The target was a GCN5 family acetyltransferase from Pseudomonadota, with the sequence: MSSNAPPSIQIRPPATPDEWDAAREIFREYGQSIRAALDSAAFDDEVAGLPGEYDEPRGGLVLAWIDGSLAGCCALRPLDAADYPNASEMKRLYVRRVFRGFGLGRQLTEAALDVARQCGYACVLLDTLDAMDAARALYADLGFEEIPPYYDSPLAGAHYLKADI

The starting minibinder had the sequence: GRTRAEVLAEIADIRAQMDVAIDDFERQMQSVRDNTEPGGAEQERKLLEVRASLLPGAKRLLARLVAAQREL

Predicted structure:
């Protein structure tokens, strides 16, 4: 009972209380996937307080749905950095393992860039510890270039990227 | 109601099934890449077919996992 029709993919913010509960669930999965690199207490507070820094009109949080199943997430927040005026930061890019290979990472990143453009930011920053290492080639394709760390106390092996929008 | 231990055992079983399904998916995707021209229309079509054929099973496993996790 195979289908040749492409899967239906929707990238959109949570709209209902149930969808916000789903956002919290998938954020917790993200946290488990990077647990060794994560400050657990701060992250738990972030999840409990969603939308938090990702709230409209200065931020956004998007969910990816594939044929009606929640498959992934990504979020955007303002970033107050002296070296990058009017900047934003992309965080929490995550695709559930069973849904990898469907191009969702690219679509979520593109959606975050669109949120940033709609909010009027000049650029989007990220670090690779908030993004899967496999996504680094994708980031180059989308116009991200490597920059020096924009956080104090960066983790070993982290890369910091910026895209002008 | 089930005990916590029974729920945790089901979660472990579902995750093991997901690992098998992901390995199978990756093998099928790699077979398509090995046997078609990179970036060609035949490759794209066959990759889509593999994705479409395996998606219903992936969705069922995920739904079971989420439901079991909510029991905790």

All structures and changes in binding described here were predicted by computation, and none was observed in an experiment.

With the edit R51Y, predicted affinity for the target decreased relative to the starting design. R51, on the binder's second helix, had hydrogen-bonded to the backbone of target G101 and rested against G101 and F102. The tyrosine variant could not be placed reliably on the target, perhaps because a rigid ring fitted this loop less readily than a flexible chain. The starting design remained the running best.

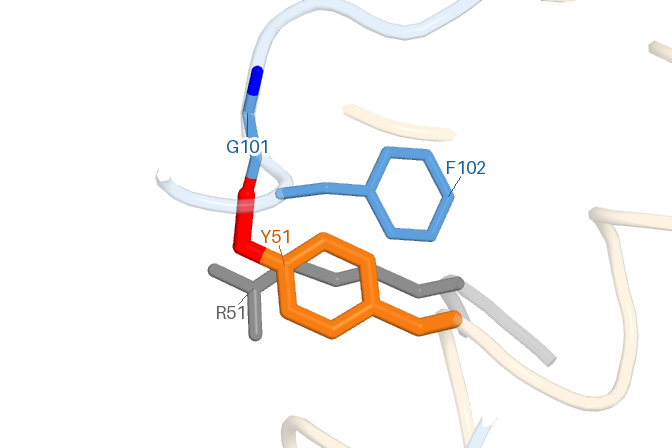
R51Y beside target G101 and F102, with the old side chain in gray, the new one in orange and target residues in blue. In every panel, a dashed line is a polar contact in that particular model; the text follows the consensus of the predictions, so the two can differ.

With R51W, the binder appeared in the prediction to bind less tightly. Tryptophan, like tyrosine, left the binding arrangement uncertain. Together the two designs suggested that the site beside target G101 and F102 was poorly suited to bulky aromatic groups, and R51 was retained.

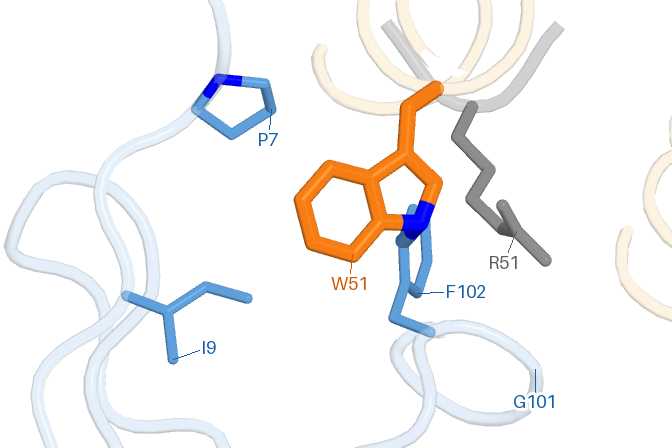
R51W with target P7, I9, G101 and F102.

Under the L55H edit, interaction with the target was predicted to be disfavoured. L55, on the second helix, had lain against target P7, I66, D67, F99 and F102, a largely nonpolar patch. No dependable complex emerged with histidine, whose polar ring was probably costly to bury there. Leucine stayed.

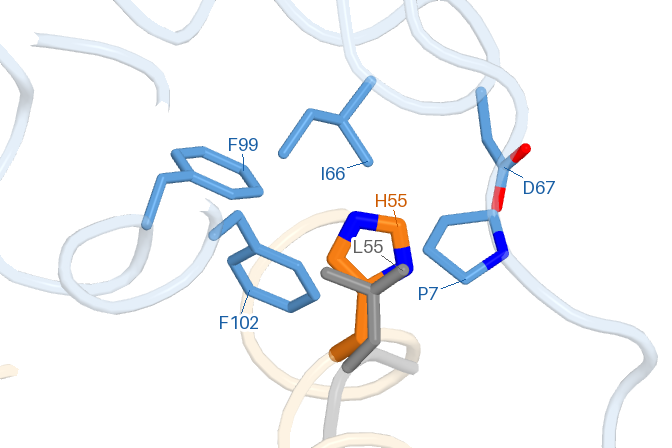
L55H among target P7, I66, D67, F99 and F102.

With M18L in place, the modelled binder plausibly bound the target worse. M18, on the first helix, had touched target V98, whereas the variant had no well-defined position on the target. Both side chains are hydrophobic, so the longer reach or greater flexibility of methionine may have mattered. The edit was dropped.

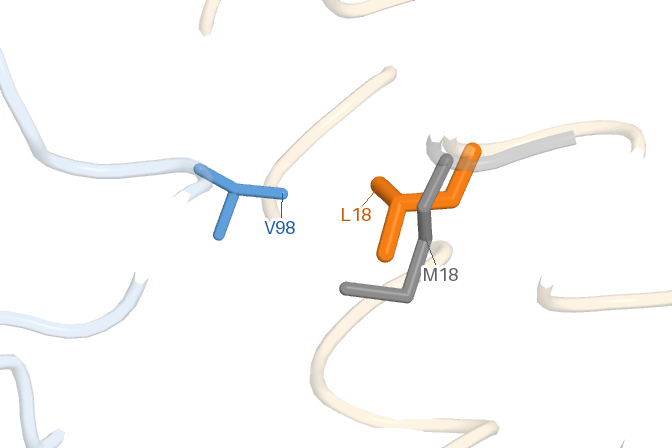
M18L near target V98, with the variant laid onto the earlier design's pose.

When K59I was put into the binder, predicted affinity rose. K59, on the second helix, had hydrogen-bonded to the backbone of target D67 and contacted D67, S69 and F99. Isoleucine gave up D67 but kept S69 and F99. A compact hydrophobic group beside the F99 ring was apparently worth more than a hydrogen bond from a charged group that had to shed water to make it. This design became the running best.

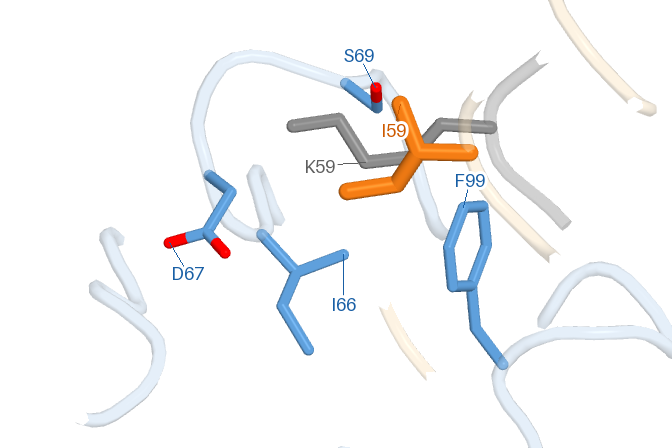
K59I with target I66, D67, S69 and F99.

With F25L added to that design, computed affinity decreased. F25, on the binder's first helix, had leaned on target G101 and F102, while the smaller leucine only grazed V98. Binder M18 also lost its contact with target V98, and binder L55 its contact with P7, suggesting that the phenyl ring helped to seat both helices. F25 was kept.

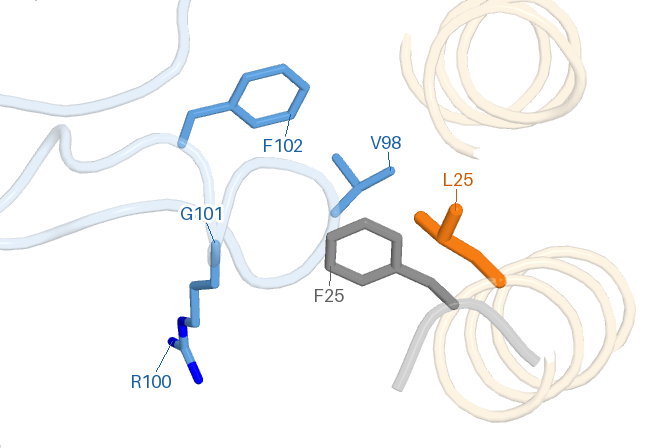
F25L with target V98, R100, G101 and F102.

With F25Y, the modelled binder appeared to hold the target less tightly. Tyrosine preserved the ring that had met target G101 and F102, yet no trustworthy arrangement of the complex was found. The added hydroxyl may have lacked either room or a hydrogen-bonding partner. The running best was unchanged.

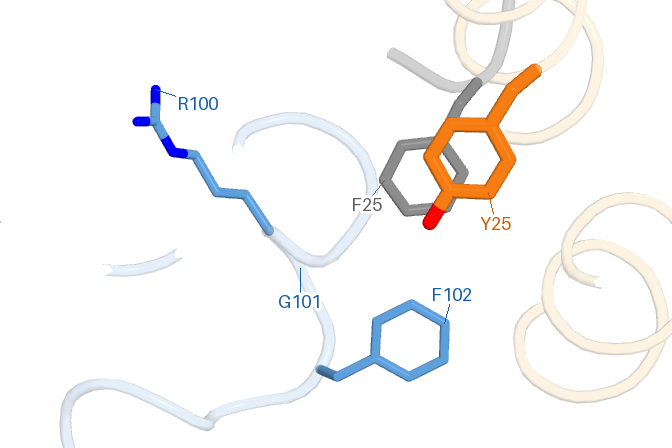
F25Y beside target R100, G101 and F102.

Under L55Q, the predicted interaction was strongly disfavoured, and the edit was discarded. Leucine had occupied the patch around target P7, I66, F99 and F102, and with glutamine the binder could not be positioned with any certainty. As with histidine, the likely cause was a polar group facing a hydrophobic surface that could not replace its hydrogen bonds to water.

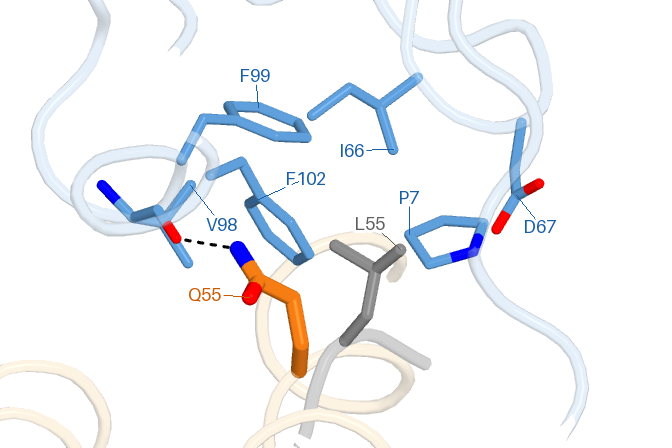
L55Q among target P7, I66, D67, V98, F99 and F102.

With L54Y in place, the binder was predicted to bind the target far better. L54, on the second helix, had made no consistent contact with the target. Tyrosine reached V98 and F102 and formed a hydrogen bond to the backbone of V98. The gain plausibly came from giving an idle position both a broad packing surface and a hydroxyl with a partner. The new running best carried L54Y/K59I.

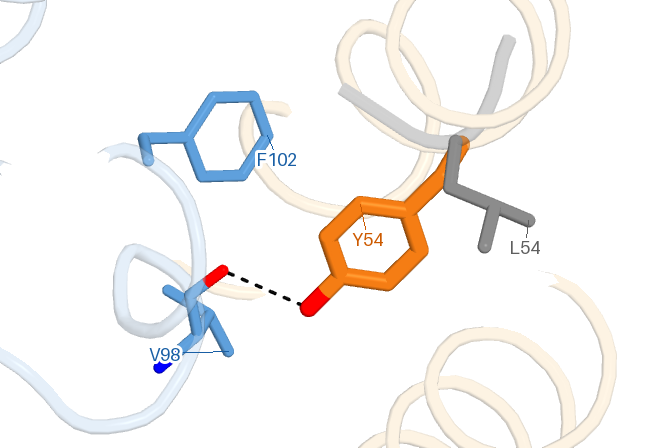
L54Y beside target V98 and F102.

Following Y54E, expected affinity decreased sharply. The edit removed the ring that had met target V98 and F102, along with the hydroxyl, and left no reliable model of the complex. A charged glutamate cannot donate a hydrogen bond and was probably unwelcome beside these nonpolar side chains. Y54 was retained.

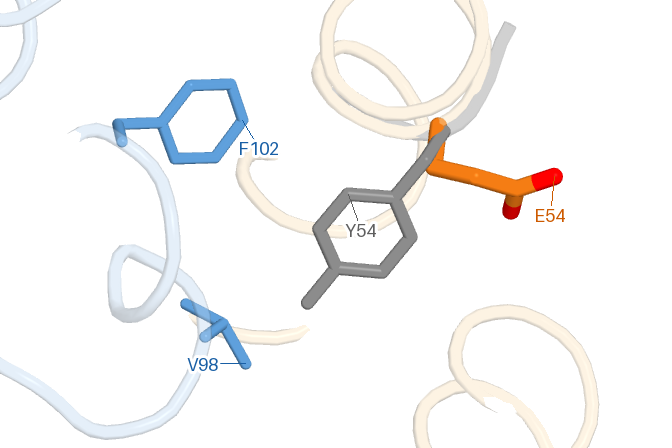
Y54E beside target V98 and F102.

With R70L, the binder appeared in the calculation to bind about as tightly. R70, near the end of the second helix, had formed a salt bridge with target E25. Leucine made no lasting contact, and binder Y54 also lost its packing against target V98. The salt bridge seemed to contribute little, as is common for charge pairs exposed to water. The edit was not carried forward.

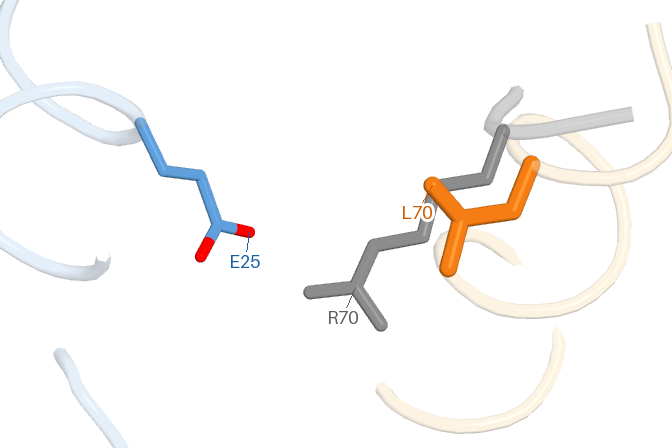
R70L near target E25.

Under R51N, the predicted interaction was essentially unaffected. Asparagine lost the hydrogen bond to the backbone of target G101 but stayed in contact with F102. That bond therefore seemed dispensable, at least in this design, and the earlier results with tyrosine and tryptophan more likely reflected their bulky rings. The running best kept R51.

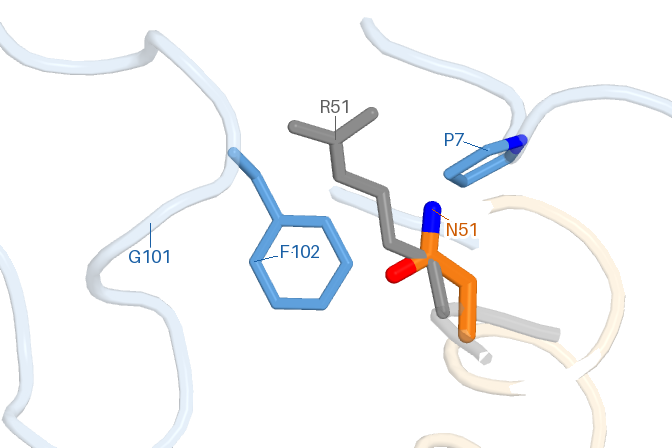
R51N with target P7, G101 and F102.

With G57K in place, the modelled binder plausibly bound the target about the same. Neither glycine nor lysine at this position on the second helix engaged the target consistently. Lysine generally suits a helix better than glycine does, but no such benefit showed in the outcome, and G57 stayed.

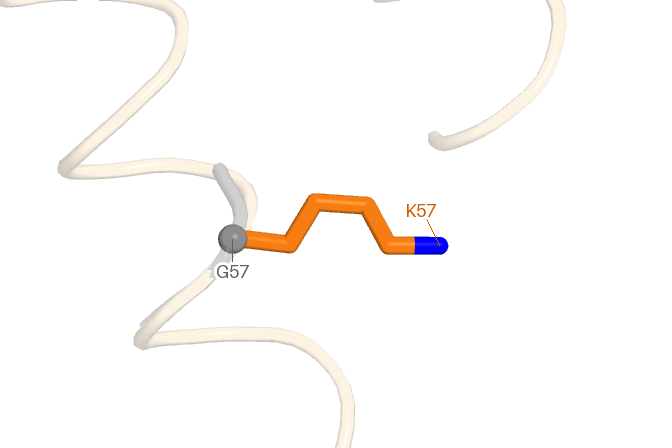
G57K, with no target residue close enough to be drawn.

When D19Y was introduced, predicted affinity held roughly level. D19, on the first helix, had formed a salt bridge with target R97, and tyrosine lay against the same residue instead. Aromatic rings can pack well with arginine, so one interaction may have replaced another of similar worth. The edit was not adopted.

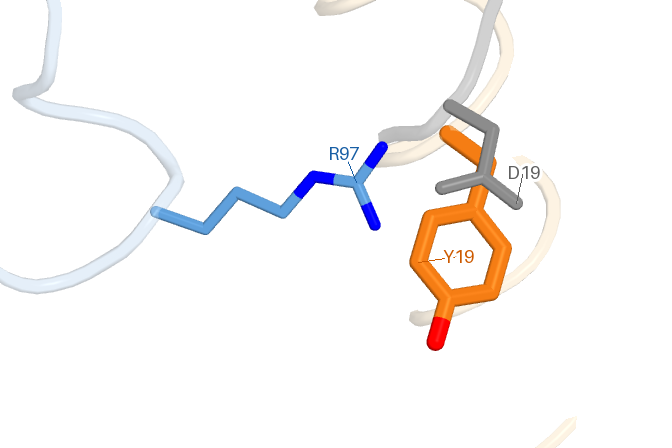
D19Y beside target R97.

After E49V, computed affinity stayed about where it was. E49, on the second helix, had had no regular partner on the target, and valine merely brushed target N4. So marginal a contact probably buried too little surface to matter, and the running best stood.

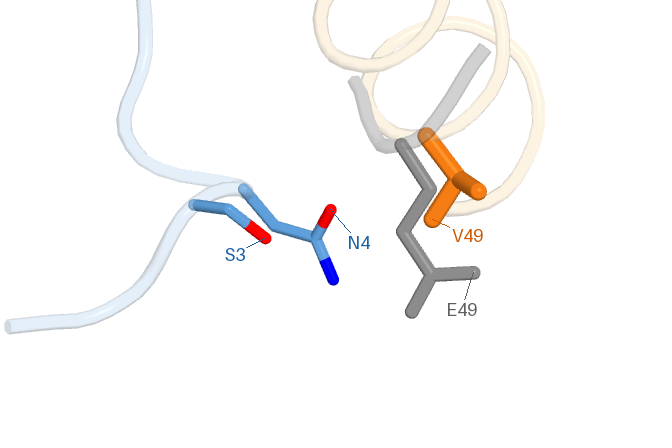
E49V near target S3 and N4.

With L55A, the binder appeared in the prediction to bind about as tightly as before. Alanine kept contact with target P7 and F102 but no longer reached I66 or F99. Meanwhile binder R51 gained a contact with P7, and binder L48 lost its contact with P6. Set beside histidine and glutamine, this suggested that nonpolar character mattered more than size at position 55, although Y54, absent from those earlier designs, may have cushioned the loss. L55 was kept.

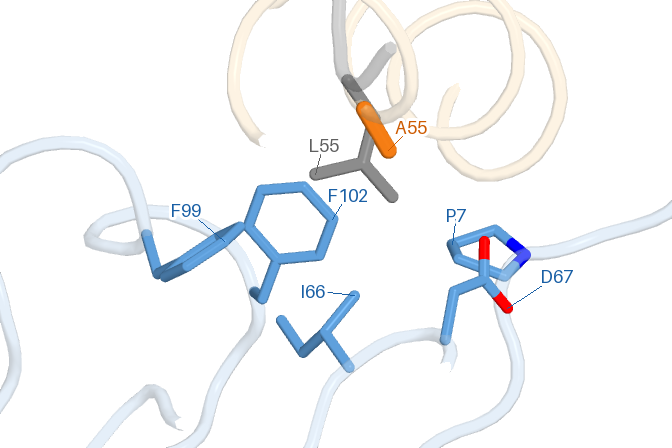
L55A among target P7, I66, D67, F99 and F102.

Under L62Q, interaction with the target was predicted to be favoured. On the second helix, glutamine met target R96, V98 and F99 just as leucine had, and binder A58 gained a contact with V98. A polar amide may have suited the neighbourhood of the charged R96, but the contacts did not clearly explain the gain. The edit was carried forward.

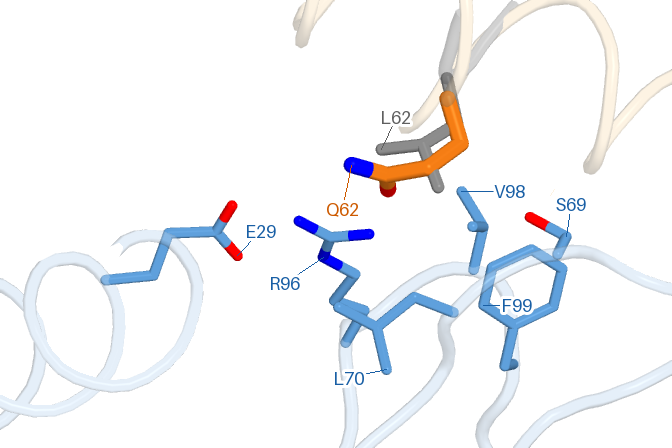
L62Q with target E29, S69, L70, R96, V98 and F99.

The best design overall carried L54Y/K59I/L62Q and was predicted to bind far better than the starting design, with a confidently modelled interface. Its sequence was: GRTRAEVLAEIADIRAQMDVAIDDFERQMQSVRDNTEPGGAEQERKLLEVRASYLPGAIRLQARLVAAQREL

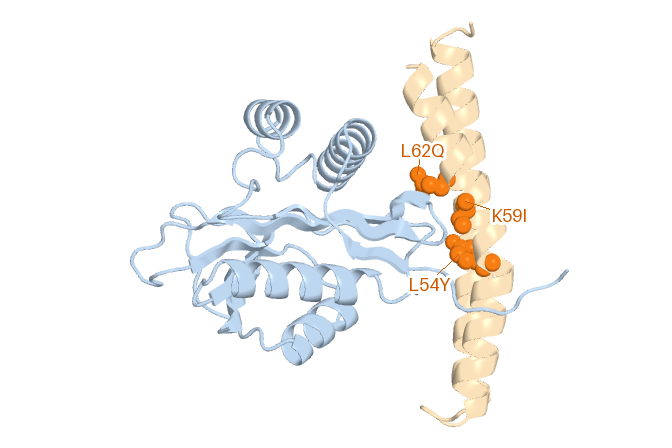
The whole final complex, with the target in pale blue, the binder in pale orange and the side chains of L54Y/K59I/L62Q as orange spheres.

Taken together, the predictions favoured a binder that covered the target loop from R96 to F102, especially V98, F99 and F102, with mostly nonpolar side chains. On the binder's second helix they favoured tyrosine at position 54, able both to pack and to bond to the V98 backbone, and a nonpolar residue at 55, where leucine and alanine served about equally. Isoleucine was preferred to lysine at 59, beside target F99, and glutamine to leucine at 62, beside target R96. On the first helix, methionine at 18 and phenylalanine at 25 were preferred even to close chemical relatives.

Predicted binding depended little on the individual salt bridges from binder D19 and R70, on the hydrogen bond from R51, or on the edits tried at 49 and 57. What the predictions disfavoured was a bulky aromatic ring at 51, a negative charge at 54, a polar side chain at 55, and the loss of the particular shapes that M18 and F25 presented to the target loop.